# A minibinder against a four-helix bundle protein from Verrucomicrobiota

The starting design is a 94-residue helical minibinder that lays its second helix across the target, a four-helix bundle protein from Verrucomicrobiota. All structures and binding effects described here are computational estimates, which only experiments could confirm.

Target sequence: METFEKLEVWREGKELAVEIYRSFRGCRDFSFRDQIQRAAVSVPANIAEGLERNSPAECKQFMSFAKGSAGEVRAFLLIAEEVQLLDKDQAQRLREQAIRVSKRLYRFILSLEARFHLKRGGCRTPFPPST

Starting binder: DPLEYLEEYLQFFNAYFDSEEEYGGDDDDDDDDDDDDEALLRDIVLLIALQILHFAKKNNDPKVKKYAKEILRYMIEKYPGELAEDIKEILEEL

Folding the sequences together gives this model.
Amino acid sequence: METFEKLEVWREGKELAVEIYRSFRGCRDFSFRDQIQRAAVSVPANIAEGLERNSPAECKQFMSFAKGSAGEVRAFLLIAEEVQLLDKDQAQRLREQAIRVSKRLYRFILSLEARFHLKRGGCRTPFPPST
Amino acid sequence: DPLEYLEEYLQFFNAYFDSEEEYGGDDDDDDDDDDDDEALLRDIVLLIALQILHFAKKNNDPKVKKYAKEILRYMIEKYPGELAEDIKEILEEL
Repeated sequence: METFEKLEVWREGKELAVEIYRSFRGCRDFSFRDQIQRAAVSVPANIAEGLERNSPAECKQFMSFAKGSAGEVRAFLLIAEEVQLLDKDQAQRLREQAIRVSKRLYRFILSLEARFHLKRGGCRTPFPPST
Repeated sequence: DPLEYLEEYLQFFNAYFDSEEEYGGDDDDDDDDDDDDEALLRDIVLLIALQILHFAKKNNDPKVKKYAKEILRYMIEKYPGELAEDIKEILEEL
């Protein structure tokens, strides 16, 4: 078992990606499906990469990438509902799930900034570099 | 100095742990988001443990690995239950 699997933030990101894949399996709009699935996979991928980094500043940067990808998923789900690629209930459940991931990532990033004295935009901290 | 690097992680953990003790009445009247706060606490503590693990494995020095293990054991003693067990699993990777 990978150590990042112990973290709730990764598990929720992974679950979102899995549900996006399942929900779009039969989708014949291949361009839309490809885009939302790529955004969805980038969420847990960036979380896992951040957790493997050697400094809190690098970790925060990848968590910010993951948060951006979660935002893309949320935007695609609004479009998918509007153009009826998903039914209303399915789109609502997925959006709620993506919002929870976004909120957890936001709070994780804020905690890193506060605890390790990081600035917005990846500022130089007094924390020693990994190399 | 790799041992000084590990010392900084210990100091960050102590500062985090001390501030958590002081917050004890702050959120008690609001929401039912206590599970989210607990999950955030777990994730941040696990991140600290992972940072210590990765540094010690990358350094590959017996003194560094020994000190990293001491820090992880200290962290285990601060938490009961599942969080301590997760930190123990991280320790076992050293």

Along helix 2, binder L40, I44 and L47 gather around target F108, while L46 and L50 rest on target K6, L7 and T3. Binder D43 hydrogen-bonds to the backbone of target E8 and V9. At one end of this helix, D36 and D37 form salt bridges with target R104 and R107; toward the other, Q51 and H54 meet the target's E52–S55 stretch. Binder helix 1 presents aromatic side chains to target R115, F116, F127 and P128, and helix 4 brings D86 and E89 against target K6.

Each design is compared with the reference, the best design up to that point. Replacements always refer to the binder.

## Helices 1 and 4 and the rim of the site

The replacement S19P, in helix 1, ranks worse than the starting design. Serine only grazes target R115, and proline makes no steady contact. The pose also shifts: binder Y5 and Y9 leave target F127, and Q51 loses its hydrogen bond to the backbone of target S55. Proline cannot donate a backbone hydrogen bond, so a disturbed helix may explain these distant losses. The starting design remains the reference.

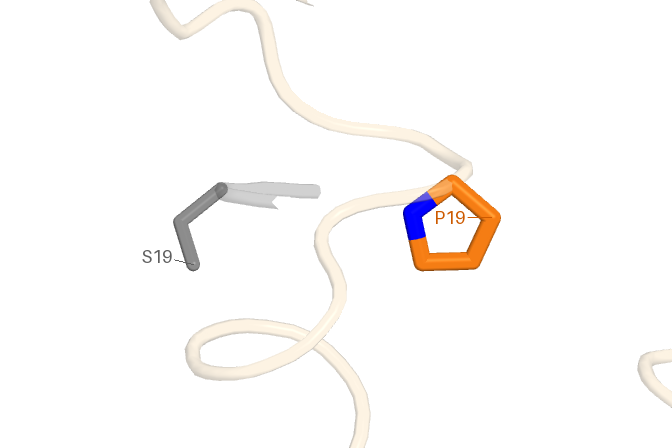
S19P, with the old binder laid onto the new pose and no target residue near enough to draw; in the close-ups, old side chains are gray, new ones orange and target residues blue. The close-ups each come from a single predicted structure, whose polar contacts are dashed; only those that persist from model to model count as bonds in the text.

Together, Y9M, S19E and Q51L are predicted to improve binding. In helix 2, L51 gives up glutamine's hydrogen bonds to the backbone of target R53 and S55 and instead packs against target N54, S55 and P56. In helix 1, M9 just brushes target P56, the contacts of Y9 and Y5 with target F127 disappear, and E19 has no steady partner in this model. A nonpolar side chain beside the proline ring is a plausible source of the gain, though no replacement can be credited alone. All three enter the reference.

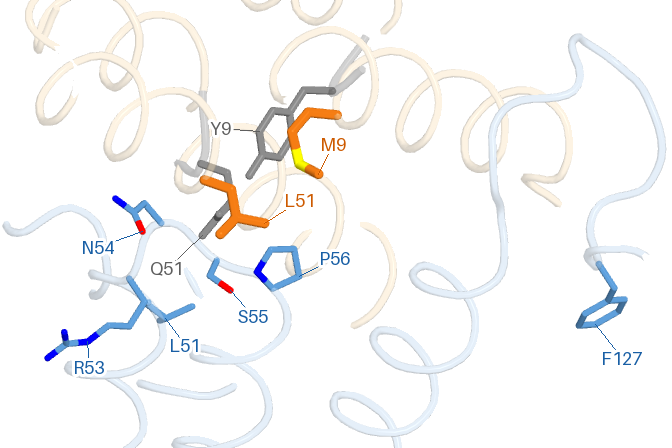
Q51L and Y9M, shown with target L51, R53, N54, S55, P56 and F127.

A design carrying E89N and I90D in helix 4 ranks worse. In the reference, E89 forms a salt bridge with target K6 and I90 packs against the same lysine; neither new residue holds a contact. Lysine offers both a charged tip and a nonpolar stem, and losing a partner for each probably outweighs a new contact between binder L50 and target L51. The pair is dropped.

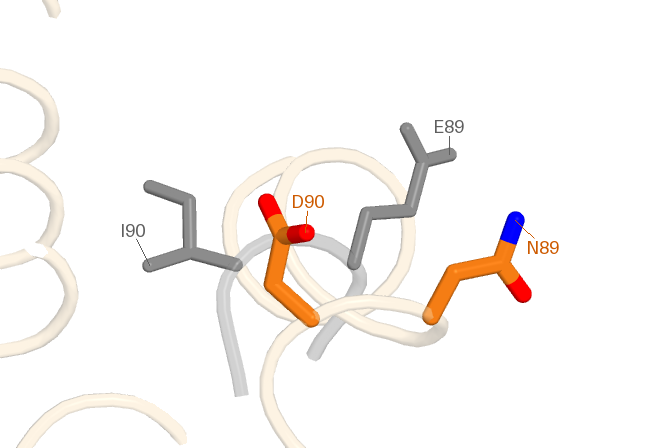
E89N and I90D, with the old binder laid onto the new pose and no target residue close enough to appear.

A15L with L40I is predicted to impair binding, and neither is kept. In helix 1, L15 gains only a glancing touch on target R115, where alanine had no steady contact. In helix 2, L40 lies against both target R107 and F108, whereas I40 retains only R107. Isoleucine branches closer to the backbone and may not reach the aromatic ring, although the added bulk at position 15 could also contribute.

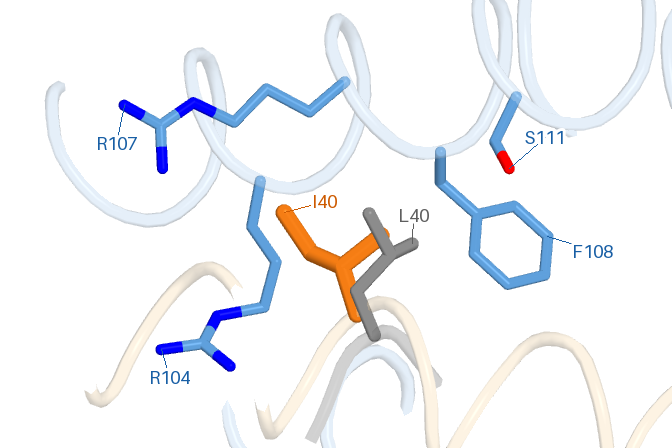
L40I among target R104, R107, F108 and S111.

The helix 2 replacements L51I and F55N rank about level with the reference, which stays as it is. Isoleucine covers target N54, S55 and P56 just as leucine does, so this site seems to accept either shape. Binder N55 trades phenylalanine's faint contact with target N54 for a hydrogen bond to that residue's backbone, with no evident net benefit.

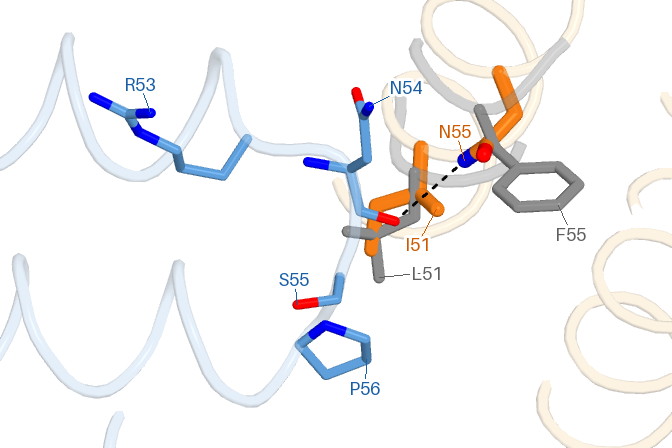
L51I and F55N beside target R53, N54, S55 and P56.

On its own, F12Q ranks better and is carried forward. In the reference, this helix 1 phenylalanine packs on target R115. Glutamine hydrogen-bonds to the backbone of R115 and packs against target F116. Its amide can satisfy an exposed backbone group while its methylenes still lie against a ring, which probably suits this partly polar edge better than a purely aromatic side chain.

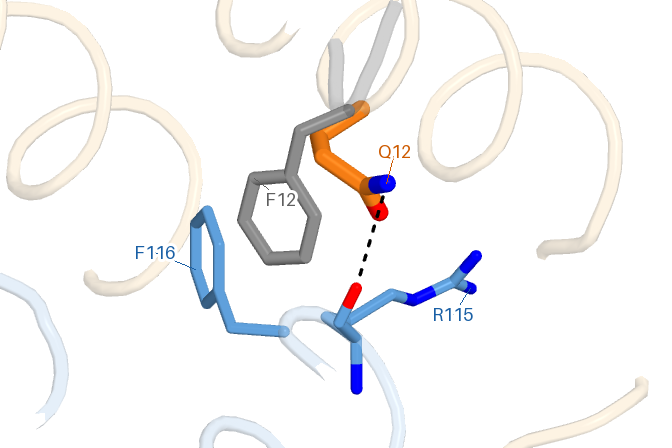
F12Q next to target R115 and F116.

Shortening a helix 4 acid through E89D leaves predicted binding essentially unchanged, and E89 stays. Aspartate preserves the salt bridge to target K6 and also packs against it. Set beside the design containing E89N, this suggests that charge matters more than length here, perhaps because the flexible lysine can adjust.

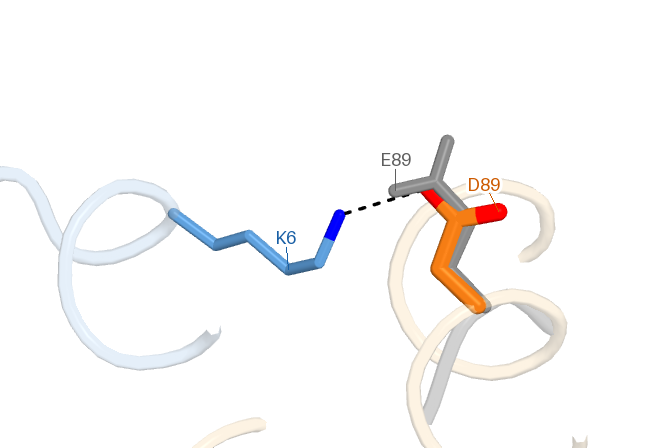
E89D and target K6.

## Helix 2 and its polar surroundings

With L47P and L51Q, the design ranks far worse and is discarded. In the reference, L47 packs against target C59, F108 and L112, and L51 covers target N54, S55 and P56. The new design has no reliable pose, so its contacts cannot be read. Glutamine at 51 was compatible with the starting pose, which makes proline the likelier cause: it removes a central hydrophobic side chain and would strain the helix that carries most of the interface.

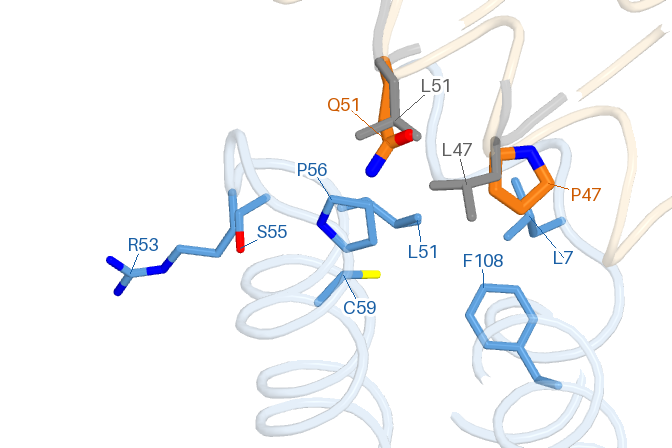
L47P and L51Q, drawn with target residues including S55, P56, C59 and F108.

D36E and E93K make no clear difference to the ranking and are not retained. In helix 2, the longer acid at 36 moves its salt bridge from target R104 to R107. In helix 4, K93 packs on target T3, which glutamate only skims. The neighboring arginines appear to offer alternative partners for an acid at 36.

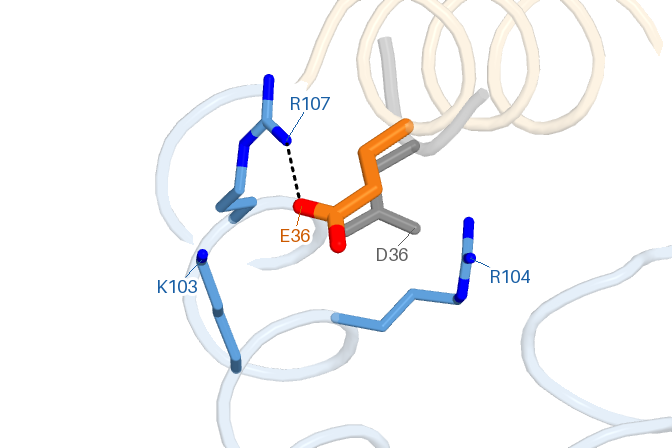
D36E near target K103, R104 and R107.

Combining G25Q with H54R is predicted to impair binding severely, so the reference stands. Position 25, in a binder loop, has no steady target contact before or after. In helix 2, H54 hydrogen-bonds to the backbone of target L51 and packs on target E52, R53 and N54. Arginine keeps the hydrogen bond and the E52 contact, even adding a salt bridge there, but lets go of R53 and N54. Elsewhere, binder E19 loses the salt bridge it makes with target R115 in the current reference, and I90 leaves target K6. A long cation may fit poorly beside target R53, though an effect of the loop replacement cannot be excluded.

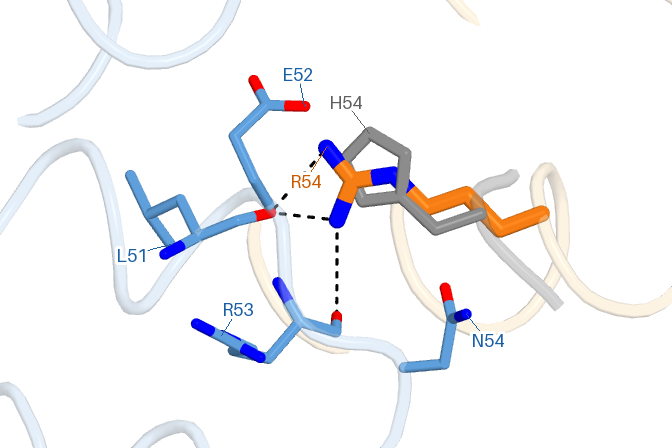
H54R against target L51, E52, R53 and N54.

Y16D and E19V in helix 1, joined by E93Q in helix 4, rank about the same as the reference and are set aside. D16 gives up tyrosine's packing on target R115, and V19 exchanges the salt bridge to that arginine for a slight touch on target R107. Position 93 still only grazes target T3. Binder F17 and I44 now pack on R115, which may compensate and suggests that this arginine can be engaged in several ways.

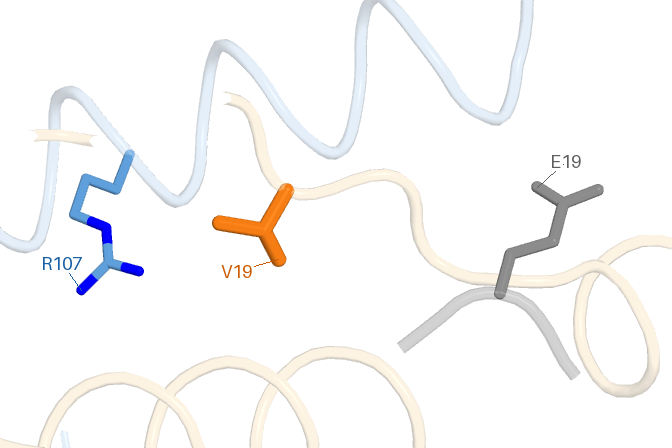
E19V and target R107, with the old binder laid onto the new pose.

G25D alone has no appreciable effect on predicted binding, and glycine is kept. Neither residue holds a contact with the target. Since this loop position tolerates a side chain, H54R becomes the likelier cause of the earlier large loss, although aspartate is an imperfect stand-in for glutamine.

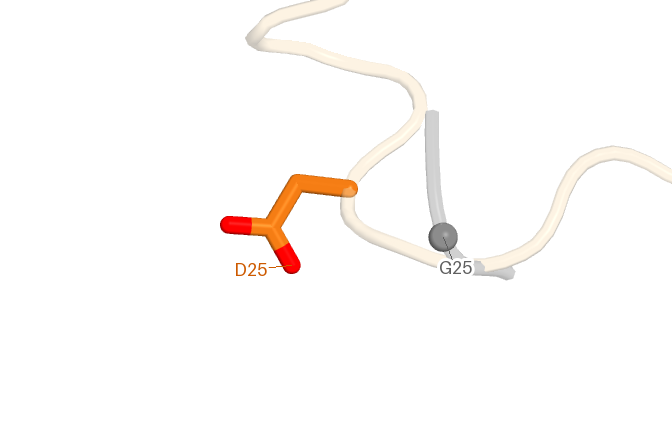
G25D, with the old binder laid onto the new pose and no target residue within drawing range.

The design bearing D37N, L46D and I90M ranks far worse and goes no further. In helix 2, N37 reduces a salt bridge with target R107 to a hydrogen bond, and D46 keeps leucine's contact with target L7 but loses K6. In helix 4, M90 packs on K6 as isoleucine does. Binder H54 also slips off target R53 and N54, and D86 loses its salt bridge to K6. Placing a carboxylate against the nonpolar L7 is probably costly, but its share cannot be separated from those of the other replacements.

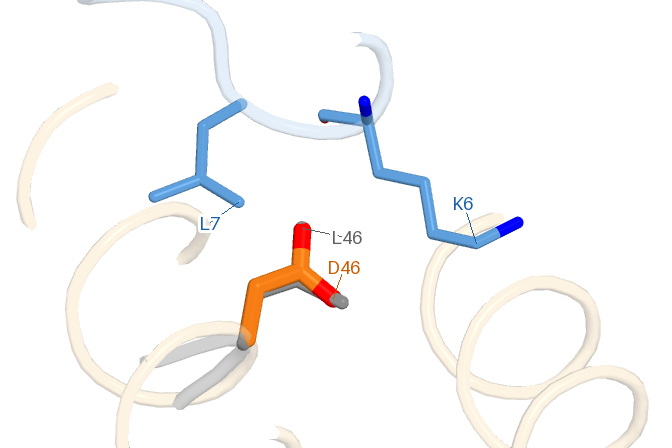
L46D beside target K6 and L7.

R42E and D43V, neighbors in helix 2, are predicted to impair binding sharply and are not adopted. In the reference, R42 sits near the like charge of target R11, while D43 packs on target L7, E8 and F108 and hydrogen-bonds to the backbone of E8 and V9. No trustworthy pose emerges for the new design. Reversing the charge at 42 would be expected to relieve repulsion, so suspicion falls on valine, whose side chain cannot accept hydrogen bonds from the backbone NH groups at the start of a target helix.

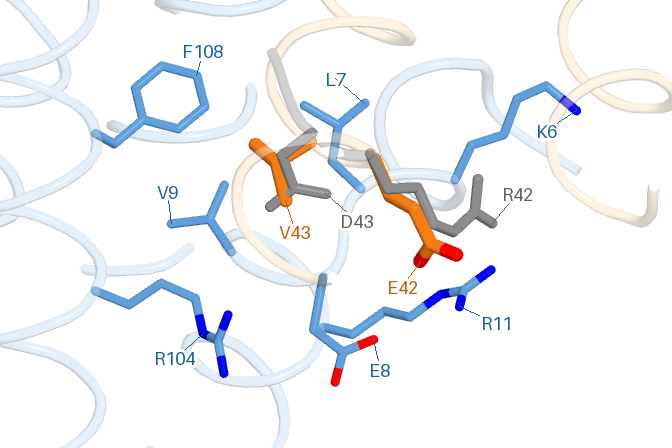
D43V and R42E, laid onto the earlier design's pose, with target residues including L7, E8, V9, R11 and F108.

## The ends of helix 2 and the face of helix 1

A39I and H54N, both in helix 2, rank better. Alanine at 39 touches only target E8, whereas isoleucine reaches target R104 as well. Binder N54 preserves histidine's packing on target E52, R53 and N54, and extends its backbone hydrogen bonding from target L51 to E52 and R53. Binder L50 also gains contact with target L51. A compact amide seems well matched to backbone groups where a helix gives way to a loop, and isoleucine can cover the stems of charged side chains. Either may contribute, and both join the reference.

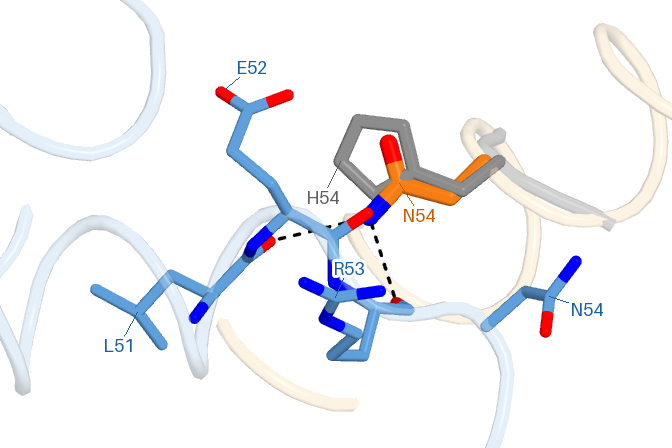
H54N with target L51, E52, R53 and N54.

In helix 1, Y16I and E21Q are predicted to improve binding, giving a new reference. I16 packs on target R115 as tyrosine does, and position 21 has no steady target contact as either acid or amide. The contacts do not explain the gain, nor show which replacement provides it.

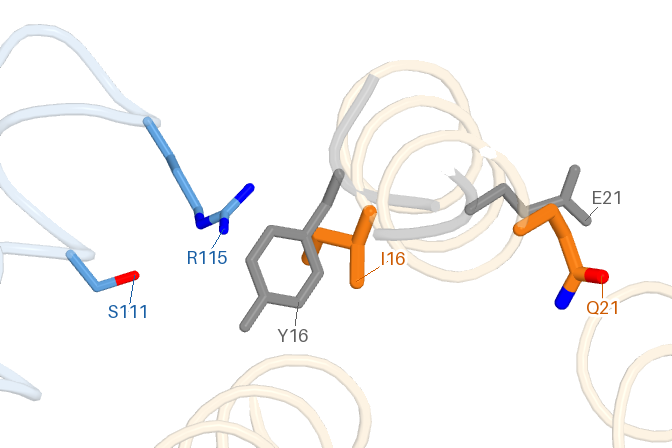
Y16I and E21Q, shown with target S111 and R115.

Y5F with L50I ranks on a par with the reference and is not taken up. Without its hydroxyl, the helix 1 residue loses a hydrogen bond to the backbone of target N54 and only skims target N54, S55 and P56. In helix 2, I50 keeps target T3 but releases target L51, and binder N54 stops packing on target E52. These peripheral contacts seem to carry little weight.

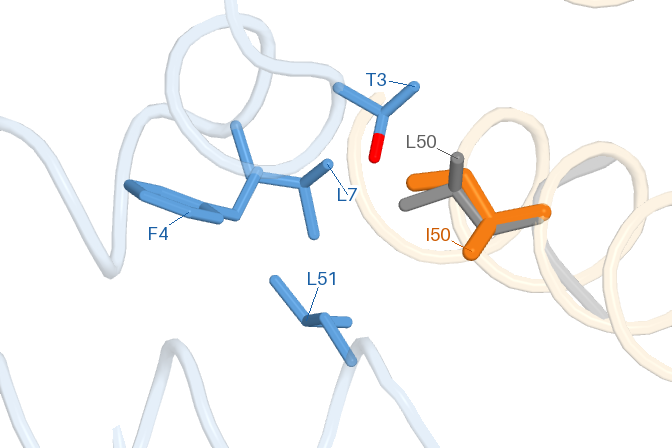
L50I among target T3, F4, L7 and L51.

Predicted binding is much the same with N14R, so asparagine remains. Neither side chain at this helix 1 position makes steady contact with the target, consistent with the lack of effect.

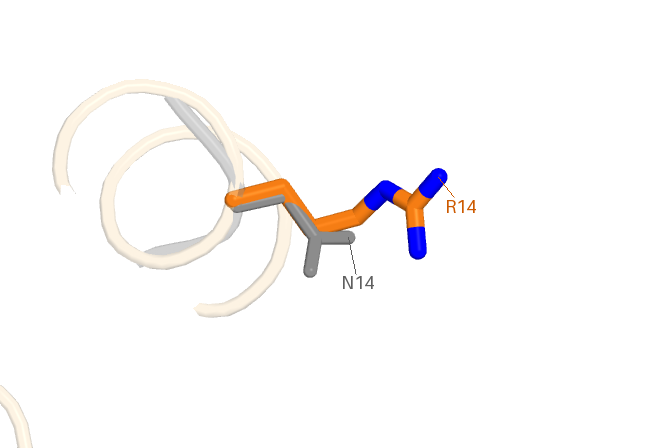
N14R, with no target residue near enough to be drawn.

## The interface as a whole

The best design is the reference established by Y16I and E21Q, which also carries Y9M, F12Q, S19E, A39I, Q51L and H54N. It ranks far better than the starting design, and its interface is predicted with confidence.

Final binder: DPLEYLEEMLQQFNAIFDEEQEYGGDDDDDDDDDDDDEILLRDIVLLIALLILNFAKKNNDPKVKKYAKEILRYMIEKYPGELAEDIKEILEEL

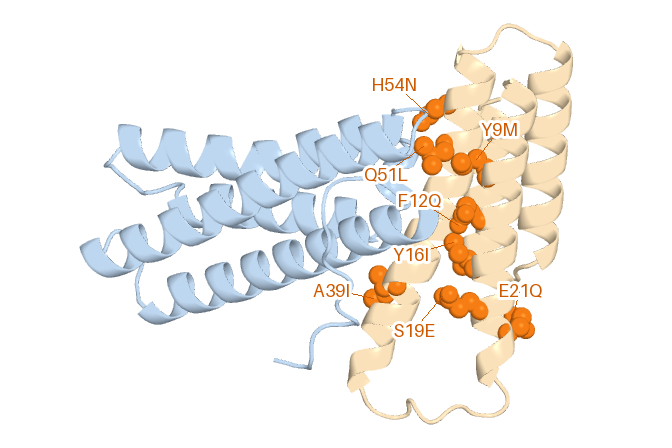
The final complex, with the target in pale blue, the binder in pale orange and side chains that differ from the start as orange spheres.

The predictions favor an unbroken helix 2 with a nonpolar face: L40, I44 and L47 around target F108, L46 against target K6 and L7, and leucine or isoleucine at 51 beside target P56. Isoleucine at 39 fits between target E8 and R104. Around this core they favor polar side chains that meet the target's backbone, namely D43 at E8 and V9, binder N54 at L51 to R53, and Q12 at R115. Acids at 36 and 37 complement target R104 and R107, while acids at 86 and 89, supported by nonpolar I90, engage target K6. On helix 1, M9 lies against target F116, and I16 and E19 meet target R115, although that region appears adaptable.

The predictions argue against proline in the contacting helices. Less certainly, since these replacements come in combinations, they disfavor valine at 43, aspartate at 46, arginine at 54, isoleucine at 40, and removing the charge and packing around target K6. Several of the apparent preferences concern fit to backbone and nonpolar surface, and an added salt bridge or hydrogen bond does not by itself ensure better predicted binding.